# Shaping a nanobody against a sensory rhodopsin transducer

An arginine flanked by glutamates on a β-strand marks the site considered here. The target is a bacterial sensory rhodopsin transducer, and the binder was a nanobody with three variable loops, CDR1, CDR2 and CDR3.

Target sequence: MAGKKTWYFPDGELPPPGDGDPQGHESIIILNPNSEEARVEVALYWADKAPDRFNVDVEPERVRCLRTNVTTDMGGFELPREVQYGIRLTSDVGIVAQYGRLDVRQPNMAFYTTPGYHED

Starting nanobody: EVKLVESGGGLVQPGGSLRLSCAASGFTFSNSKMGWYRQTPGKQRDLVADIFSSGSTKYGDSVKGRFTISRDNTKNTVYLQMNSLKPEDTAVYYCARDAFEDGKFVDYWGQGTQVTVSS

Predicted starting complex, target first:
């Protein structure tokens, strides 16, 4: 089995979209390198309320991108802009996950990715 | 709360066709794999077909080439088109969704719809 079953990205924040292209956004990337389907629970942790949860699936030997500015990617939740939150992914088979954020509030843009923290 | 409601079952002659529908609510349908299963009395439920959120499909061997699973994400509905029906297709058909919640597999099923194939 490749990958890990539990992943955390503690520093989520959906930036403003800006006035141009590309727009500000976040990406949660889930790679399923296994021959079995990955069933993933996404939990969104907030400072002031109980977590929100939803499920996504990732086919065998495929990759899935969740854009946090896209409500249908995010379990029907419309995420607030400029509000810090945390992300937990829990999968029934191993996955490899990455978080990325593009902030376009300044002309040079700010972009980073992180593999976060994982455990099994 | 997850709800799955099947419809479209009935009595049909061999060689005939039926289309089953499953209306889903209480979860993000467009992110979920959906499935159809069937059960005859005294037997375990058998996979008929799965459809992934991408639209990719998988079928049980006994129904390949005769049944087609499809989905409409705008209506939160999964369909099963059953053609060339045989008496052995007689069963209660269930719409299903499984998920991984709090470290456990959780299965969600509808109430089922009866399909009877006989002359």
């Amino acid at each position: 089995m490749a990958g890990k079953k539990t992943w955390y990205f503690p520093d989520g924040e959906l930036p403003p979209p800006g006035d141009g292209d590309p727009q500000g956004h976040e990406s949660i990337i889930i790679l399923n390198p296994n021959s079995e389907e990955a069933r993933v629970e996404v939990a969104l942790y907030w400072a002031d309320k109980a977590p929100d949860r939803f499920n996504v699936d990732v086919e065998p030997e495929r990759v899935r991108c969740l854009r946090t500015n896209v409500t249908t990617d995010m379990g029907g939740f419309e995420l607030p802009r400029e509000v810090q939150y945390g992300i937990r992914l829990t999968s029934d088979v191993g996955i490899v996950a990455q978080y990325g954020r593009l902030d376009v509030r300044q002309p040079n843009m700010a972009f980073y990715t992180t593999p976060g923290y994982h455990e099994d | 709360e997850v709800k799955l409601v099947e419809s479209g079952g009935g009595l049909v002659q061999p060689g005939g066709s039926l289309r089953l529908s499953c209306a889903a609510s209480g979860f993000t349908f467009s992110n979920s794999k959906m499935g159809w299963y069937r059960q005859t009395p005294g037997k375990q439920r058998d996979l008929v077909a799965d459809i992934f959120s991408s639209g990719s499909t998988k079928y049980g061997d006994s129904v390949k080439g005769r049944f087609t699973i499809s989905r409409d994400n705008t209506k939160n509905t999964v369909y099963l088109q059953m053609n060339s029906l045989k008496p052995e297709d007689t069963a209660v058909y269930y719409c299903a969704r499984d998920a991984f919640e709090d470290g456990k597999f959780v299965d969600y099923w509808g109430q089922g719809t009866q399909v009877t194939v006989s002359s």

All structures were predicted, and every verdict on binding was computed from their interfaces rather than measured. Residues are numbered sequentially along each chain, not by an antibody convention. Each mutant was made from, and compared with, the best design so far, called the template.

## 1. F100->H

F100->H, in CDR3, gave a poorer predicted binder and was dropped. Histidine kept a flat ring but made it smaller and more polar. Neither this mutant nor the starting nanobody could be placed reliably on the target, so no particular contact explained the difference.

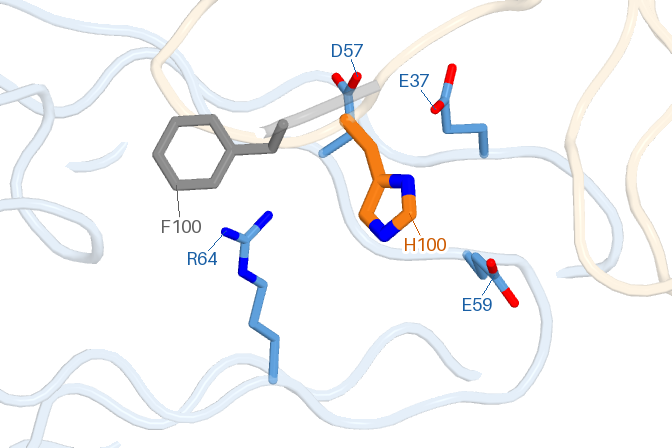
F100->H near target E37, D57, E59 and R64, with the old binder laid onto the new pose; the old side chain is gray, the new one orange and target residues blue. Throughout, dashed lines are the polar contacts of just the one model drawn; a bond that most other predictions lack is treated as absent in the text.

## 2. F100->L/F105->Y

The CDR3 double mutant F100->L/F105->Y was also a poorer predicted binder. It exchanged one aromatic ring for a branched aliphatic chain and added a hydroxyl to another. Its position on the target remained uncertain, and the effects of the two mutations could not be separated. The starting nanobody stayed as the template.

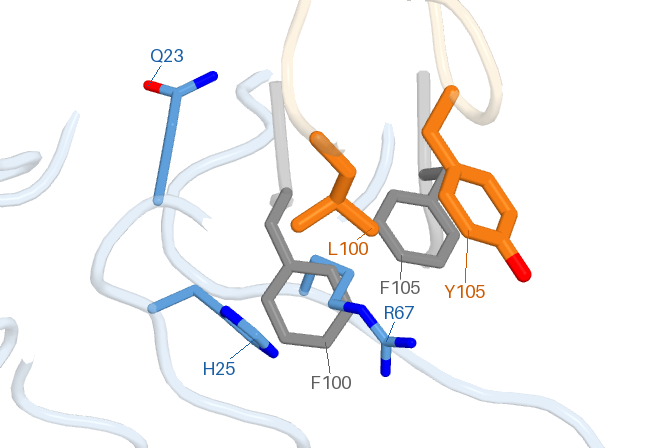
F100->L/F105->Y near target Q23, H25 and R67, with the old binder laid onto the new pose.

## 3. S54->N/F105->L

Combining S54->N in CDR2 with F105->L in CDR3 produced a better predicted binder, which now adopted a defined position on the target. N54 lay against the target's loop residue E59 and hydrogen-bonded to it through both backbone and side chain. L105 rested on target R39 and D92; although these residues are charged, their methylene groups offer a leucine some nonpolar surface. This comparison alone could not divide the credit, and both mutations entered the template.

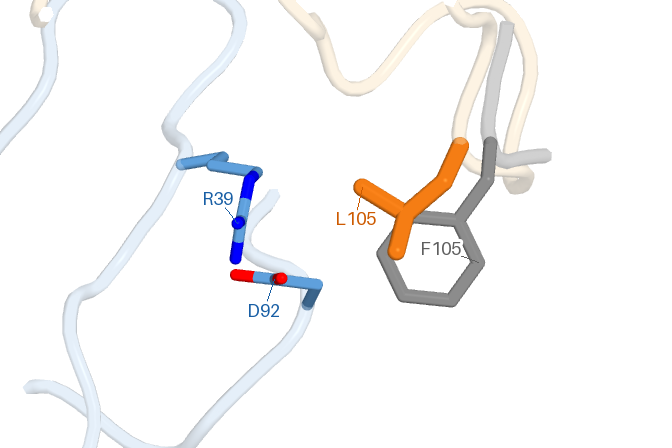
F105->L beside target R39 and D92.

## 4. L105->F

The reversion L105->F made a far poorer predicted binder. Leucine had fitted against target R39 and D92, whereas phenylalanine left the complex without a dependable arrangement. Because the binder still carried N54, that asparagine was evidently insufficient by itself. The larger, rigid ring probably suited this spot less well than a branched chain, and L105 was retained.

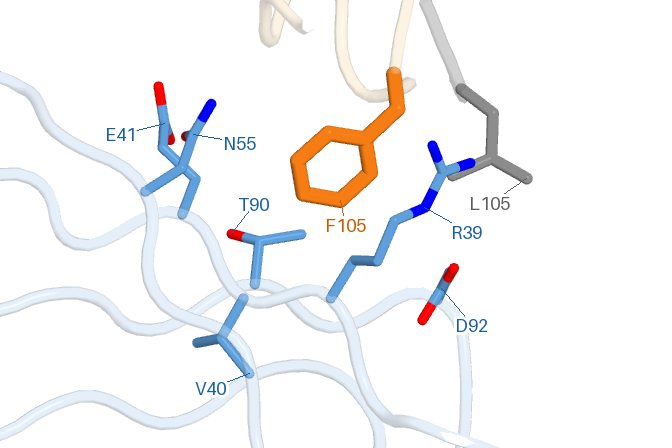
L105->F with target R39, E41, N55, T90 and D92.

## 5. N31->Y

With N31->Y in CDR1, the nanobody became a much poorer predicted binder. In the template, N31 lay against target V56, paired its backbone with that of target D57, and hydrogen-bonded to target R64 and the backbone of T72. The mutant had no reliable placement. A bulky phenol presumably could not fit where the compact amide had reached these partners, so N31 stayed.

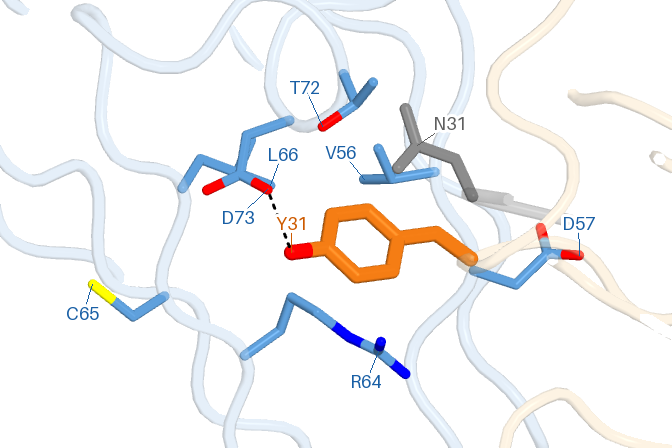
N31->Y among target V56, D57, R64, T72 and D73.

## 6. S53->G/A99->P

The pair S53->G/A99->P, in CDR2 and CDR3, yielded a far poorer predicted binder and was discarded. S53 had hydrogen-bonded to target R64, while A99 only grazed target N55; afterwards, the binding geometry was uncertain. Glycine removed a hydroxyl and added flexibility, and proline restricted the backbone. Either change could have been responsible.

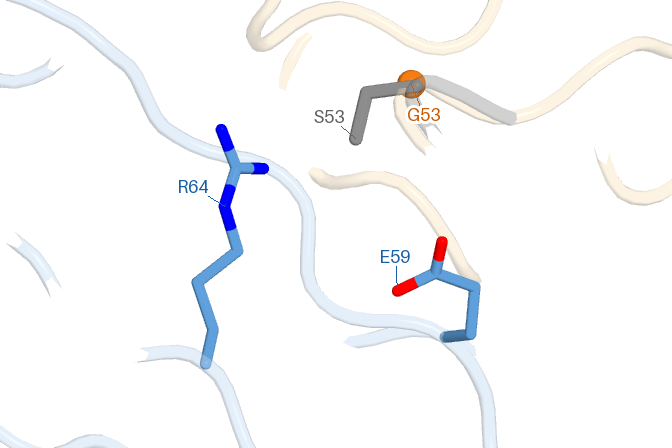
S53->G near target E59 and R64, with the mutant laid onto the template's pose.

## 7. L105->P

L105->P left the nanobody a much poorer predicted binder, with no well-defined position on the target. Proline probably could not match leucine's reach toward target R39 and D92, and it may also have distorted CDR3. Taken with the phenylalanine result, this suggested that shape mattered here as well as nonpolar character. The template kept its leucine.

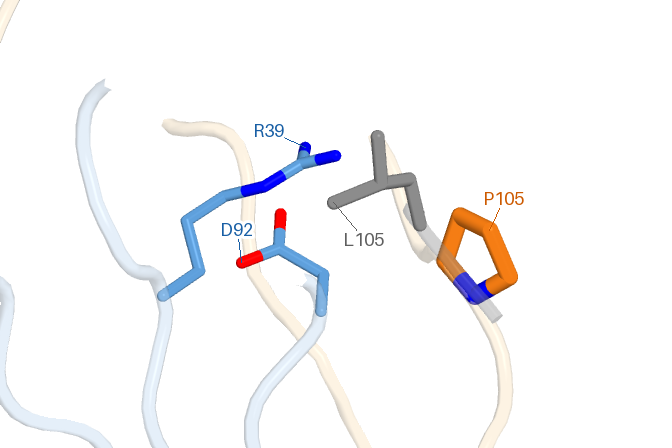
L105->P beside target R39 and D92.

## 8. S32->N

The CDR1 mutation S32->N gave a better predicted binder and was carried forward. Serine had made only glancing contact with target D57, whereas asparagine hydrogen-bonded to the backbone of target N55, in a strand. The binder's neighbouring N31 also gained a hydrogen bond from its backbone to target R64. The longer polar side chain may have helped seat the loop along the strand.

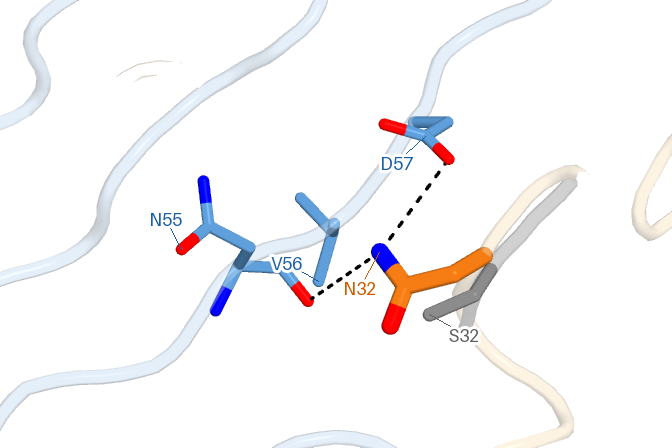
S32->N alongside target N55, V56 and D57.

## 9. S56->G

S56->G, in CDR2, made a better predicted binder, which became the template. The serine had no persistent partner on the target, and the glycine merely brushed target E59. So little contact hardly explained the gain, although glycine's backbone freedom may have let CDR2 settle more comfortably.

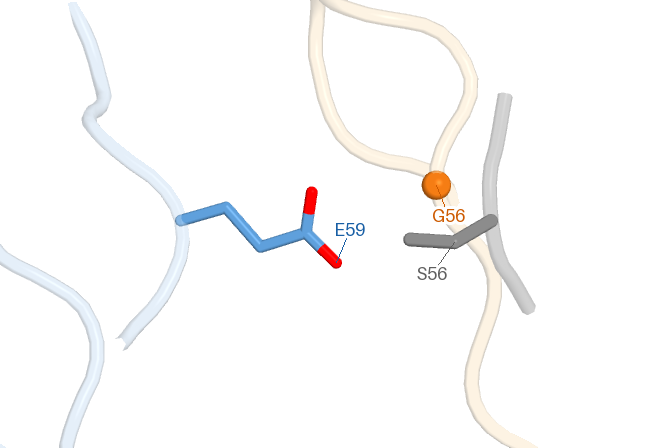
S56->G near target E59.

## 10. A99->L

The CDR3 mutant A99->L was a far poorer predicted binder and was set aside. Alanine had only just reached target N55, yet enlarging it left no trustworthy arrangement of the complex. A light contact need not mean spare room: leucine may have crowded the target or the binder's own loops.

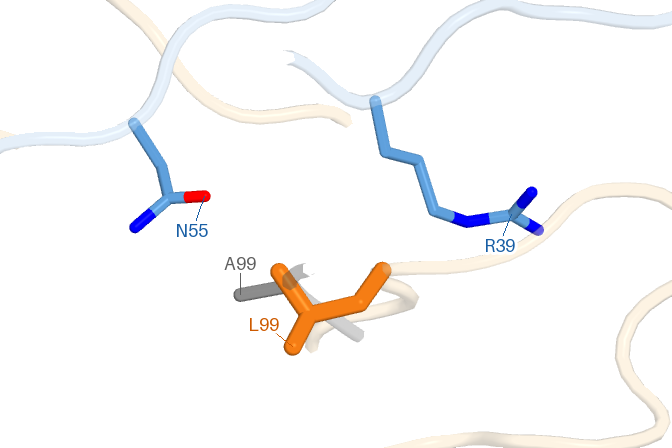
A99->L near target R39 and N55, with the mutant laid onto the template's pose.

## 11. N54->S

Restoring the starting residue with N54->S produced a better predicted binder. Both side chains hydrogen-bonded to target E59, and the backbone of the binder's K33 actually lost a hydrogen bond to target D57, so the contacts did not account for the improvement. Serine was enough to serve this carboxylate, and it returned to the template.

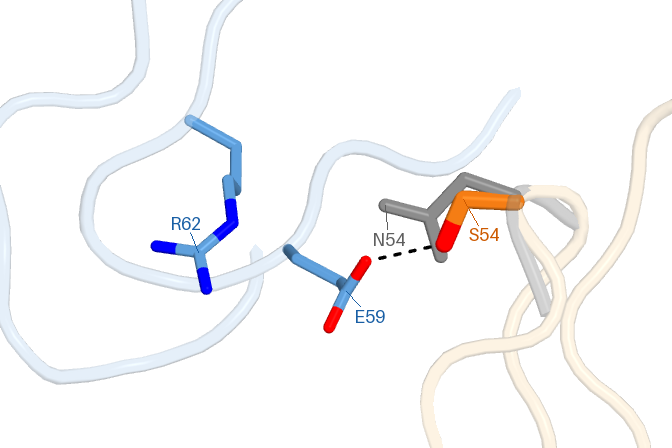
N54->S with target E59 and R62.

## 12. D98->T/L105->D

D98->T/L105->D, both in CDR3, resulted in a much poorer predicted binder, and neither mutation was kept. D98 had formed a salt bridge with target R39, despite lying near the like charge of target E37, and L105 had leaned on target R39 and D92. The mutant could not be positioned with confidence. Losing the salt bridge and bringing a carboxylate toward target D92 were both plausible causes, but they were not tested separately.

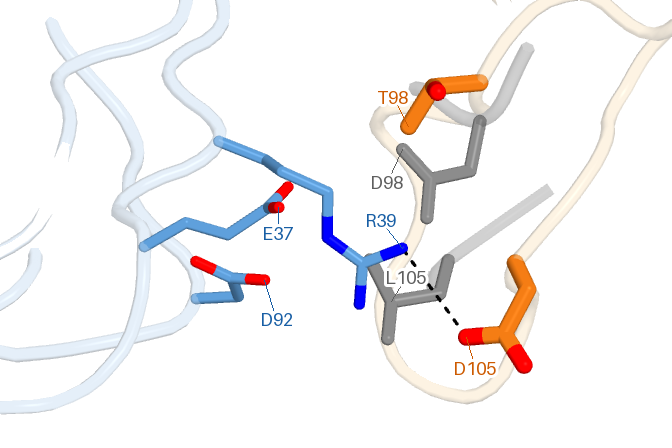
D98->T/L105->D with target E37, R39 and D92.

## 13. N31->M/S53->A

Changing CDR1 and CDR2 together, N31->M/S53->A gave a far poorer predicted binder. M31 preserved the backbone pairing with target D57 and lay against target V56 and R64, but the hydrogen bonds to target R64 and T72 disappeared. A53 lost the serine's hydrogen bonds to target D57 and R64 and scarcely reached the arginine.

Elsewhere, the binder's K33 traded packing against target D57 for a backbone hydrogen bond, and its D50 no longer lay close to target E37. Nonpolar contact seemed a weak substitute for the polar network, though neither mutation could be blamed alone. The template was unchanged.

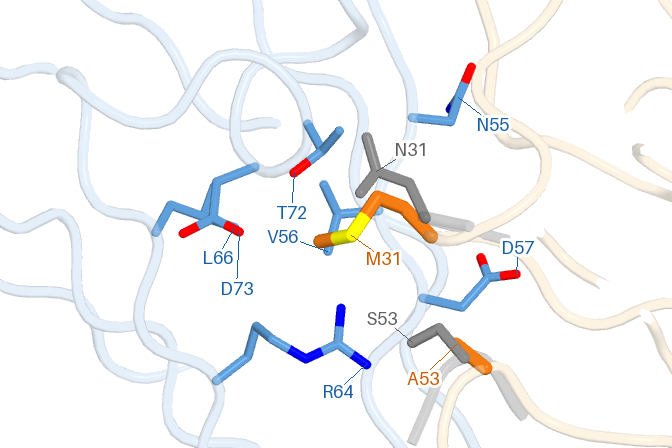
N31->M/S53->A among target V56, D57, R64 and T72.

## 14. F52->N

The CDR2 mutation F52->N made a much poorer predicted binder. The phenyl ring had lain across target E37 and E59, and without it the nanobody's placement became uncertain. A polar amide might seem a natural neighbour for glutamates, but the ring's broad surface was apparently more useful. F52 remained.

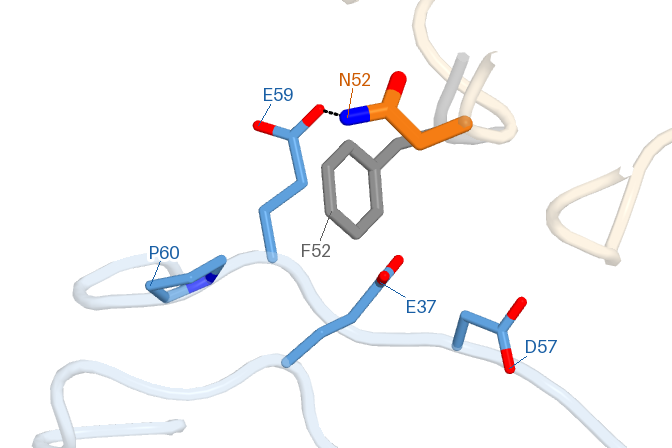
F52->N with target E37, D57, E59 and P60.

## 15. D50->R

Reversing a CDR2 charge with D50->R gave a poorer predicted binder. Aspartate had sat near the like charge of target E37, whereas arginine pressed against that glutamate and formed a salt bridge. The binder's K33 also regained its backbone hydrogen bond to target D57. These seemingly favorable contacts did not explain the result; the cost may have come from accommodating a long cation near K33, which already paired with the same glutamate in the template. D50 was kept.

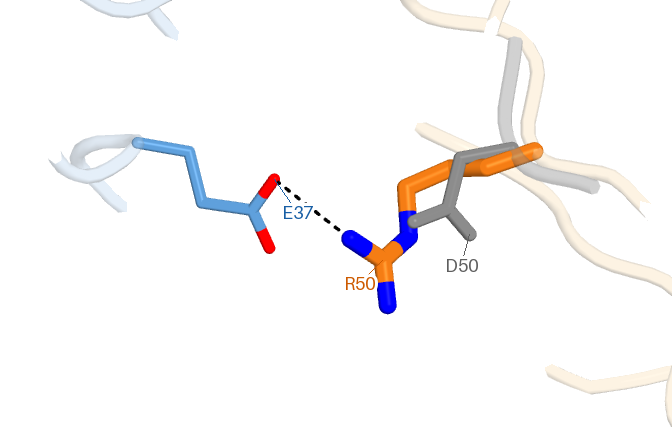
D50->R beside target E37.

## 16. K33->L

K33->L, in CDR1, was a poorer predicted binder and was not adopted. Leucine still touched target E37 and D57 and removed a positive charge near target R39, but it gave up lysine's salt bridge to E37. The binder's K58 paired with that glutamate instead, its D98 was no longer close to it, and its L105 lost contact with target R39. The substitute salt bridge apparently did not repay these losses.

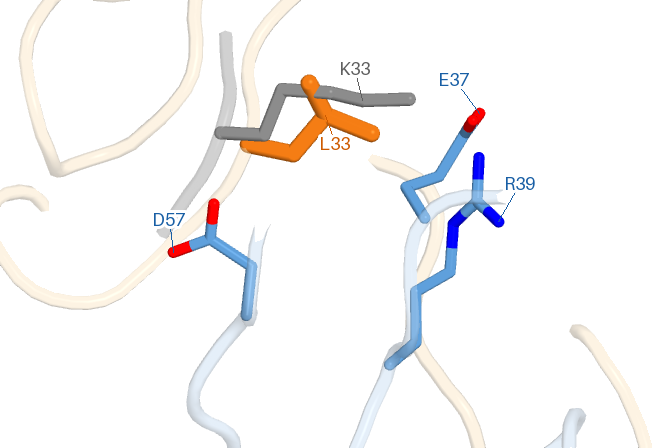
K33->L with target E37, R39 and D57.

## The resulting design

The best design was mutant 11, which differed from the start by S32->N/S56->G/F105->L. It was a far better predicted binder than the starting nanobody, although its modelled interface carried only moderate confidence.

Final nanobody: EVKLVESGGGLVQPGGSLRLSCAASGFTFSNNKMGWYRQTPGKQRDLVADIFSSGGTKYGDSVKGRFTISRDNTKNTVYLQMNSLKPEDTAVYYCARDAFEDGKLVDYWGQGTQVTVSS

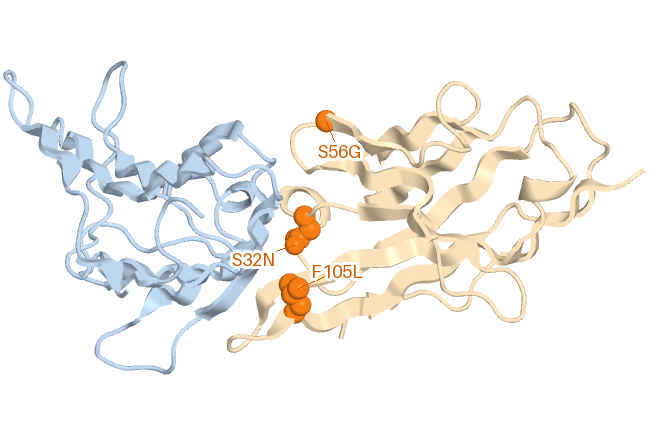
The whole final complex, with the target pale blue, the binder pale orange and the side chains that differ from the start as orange spheres.

## What this target wants from a binder

Around target D57 and R64, the predictions favored compact hydrogen-bonding side chains, supplied by the binder's N31 and S53. The binder's T28 bonded to the backbone of target G75, its S54 bonded to target E59, and its aromatic F52 spanned target E37 and E59. Asparagine at binder position 32 and glycine at 56 were also preferred, perhaps for loop shape, since neither was among the main final contacts.

Around target E37 and R39, the favored design formed salt bridges through K33 and D98, respectively. Its F100 covered target R39, T90, S91 and D92 and bonded through its backbone to target N55. Leucine at binder position 105 rested on target R39 and D92 and was strongly preferred to phenylalanine or proline.

The predictions argued against extra bulk at binder positions 31 and 99, against replacing the polar pair at 31 and 53 with nonpolar residues, and against exchanging the phenyl rings at 52 and 100 for smaller polar groups. They also favored keeping lysine at 33 and avoiding arginine at 50, even though that arginine offered a salt bridge of its own.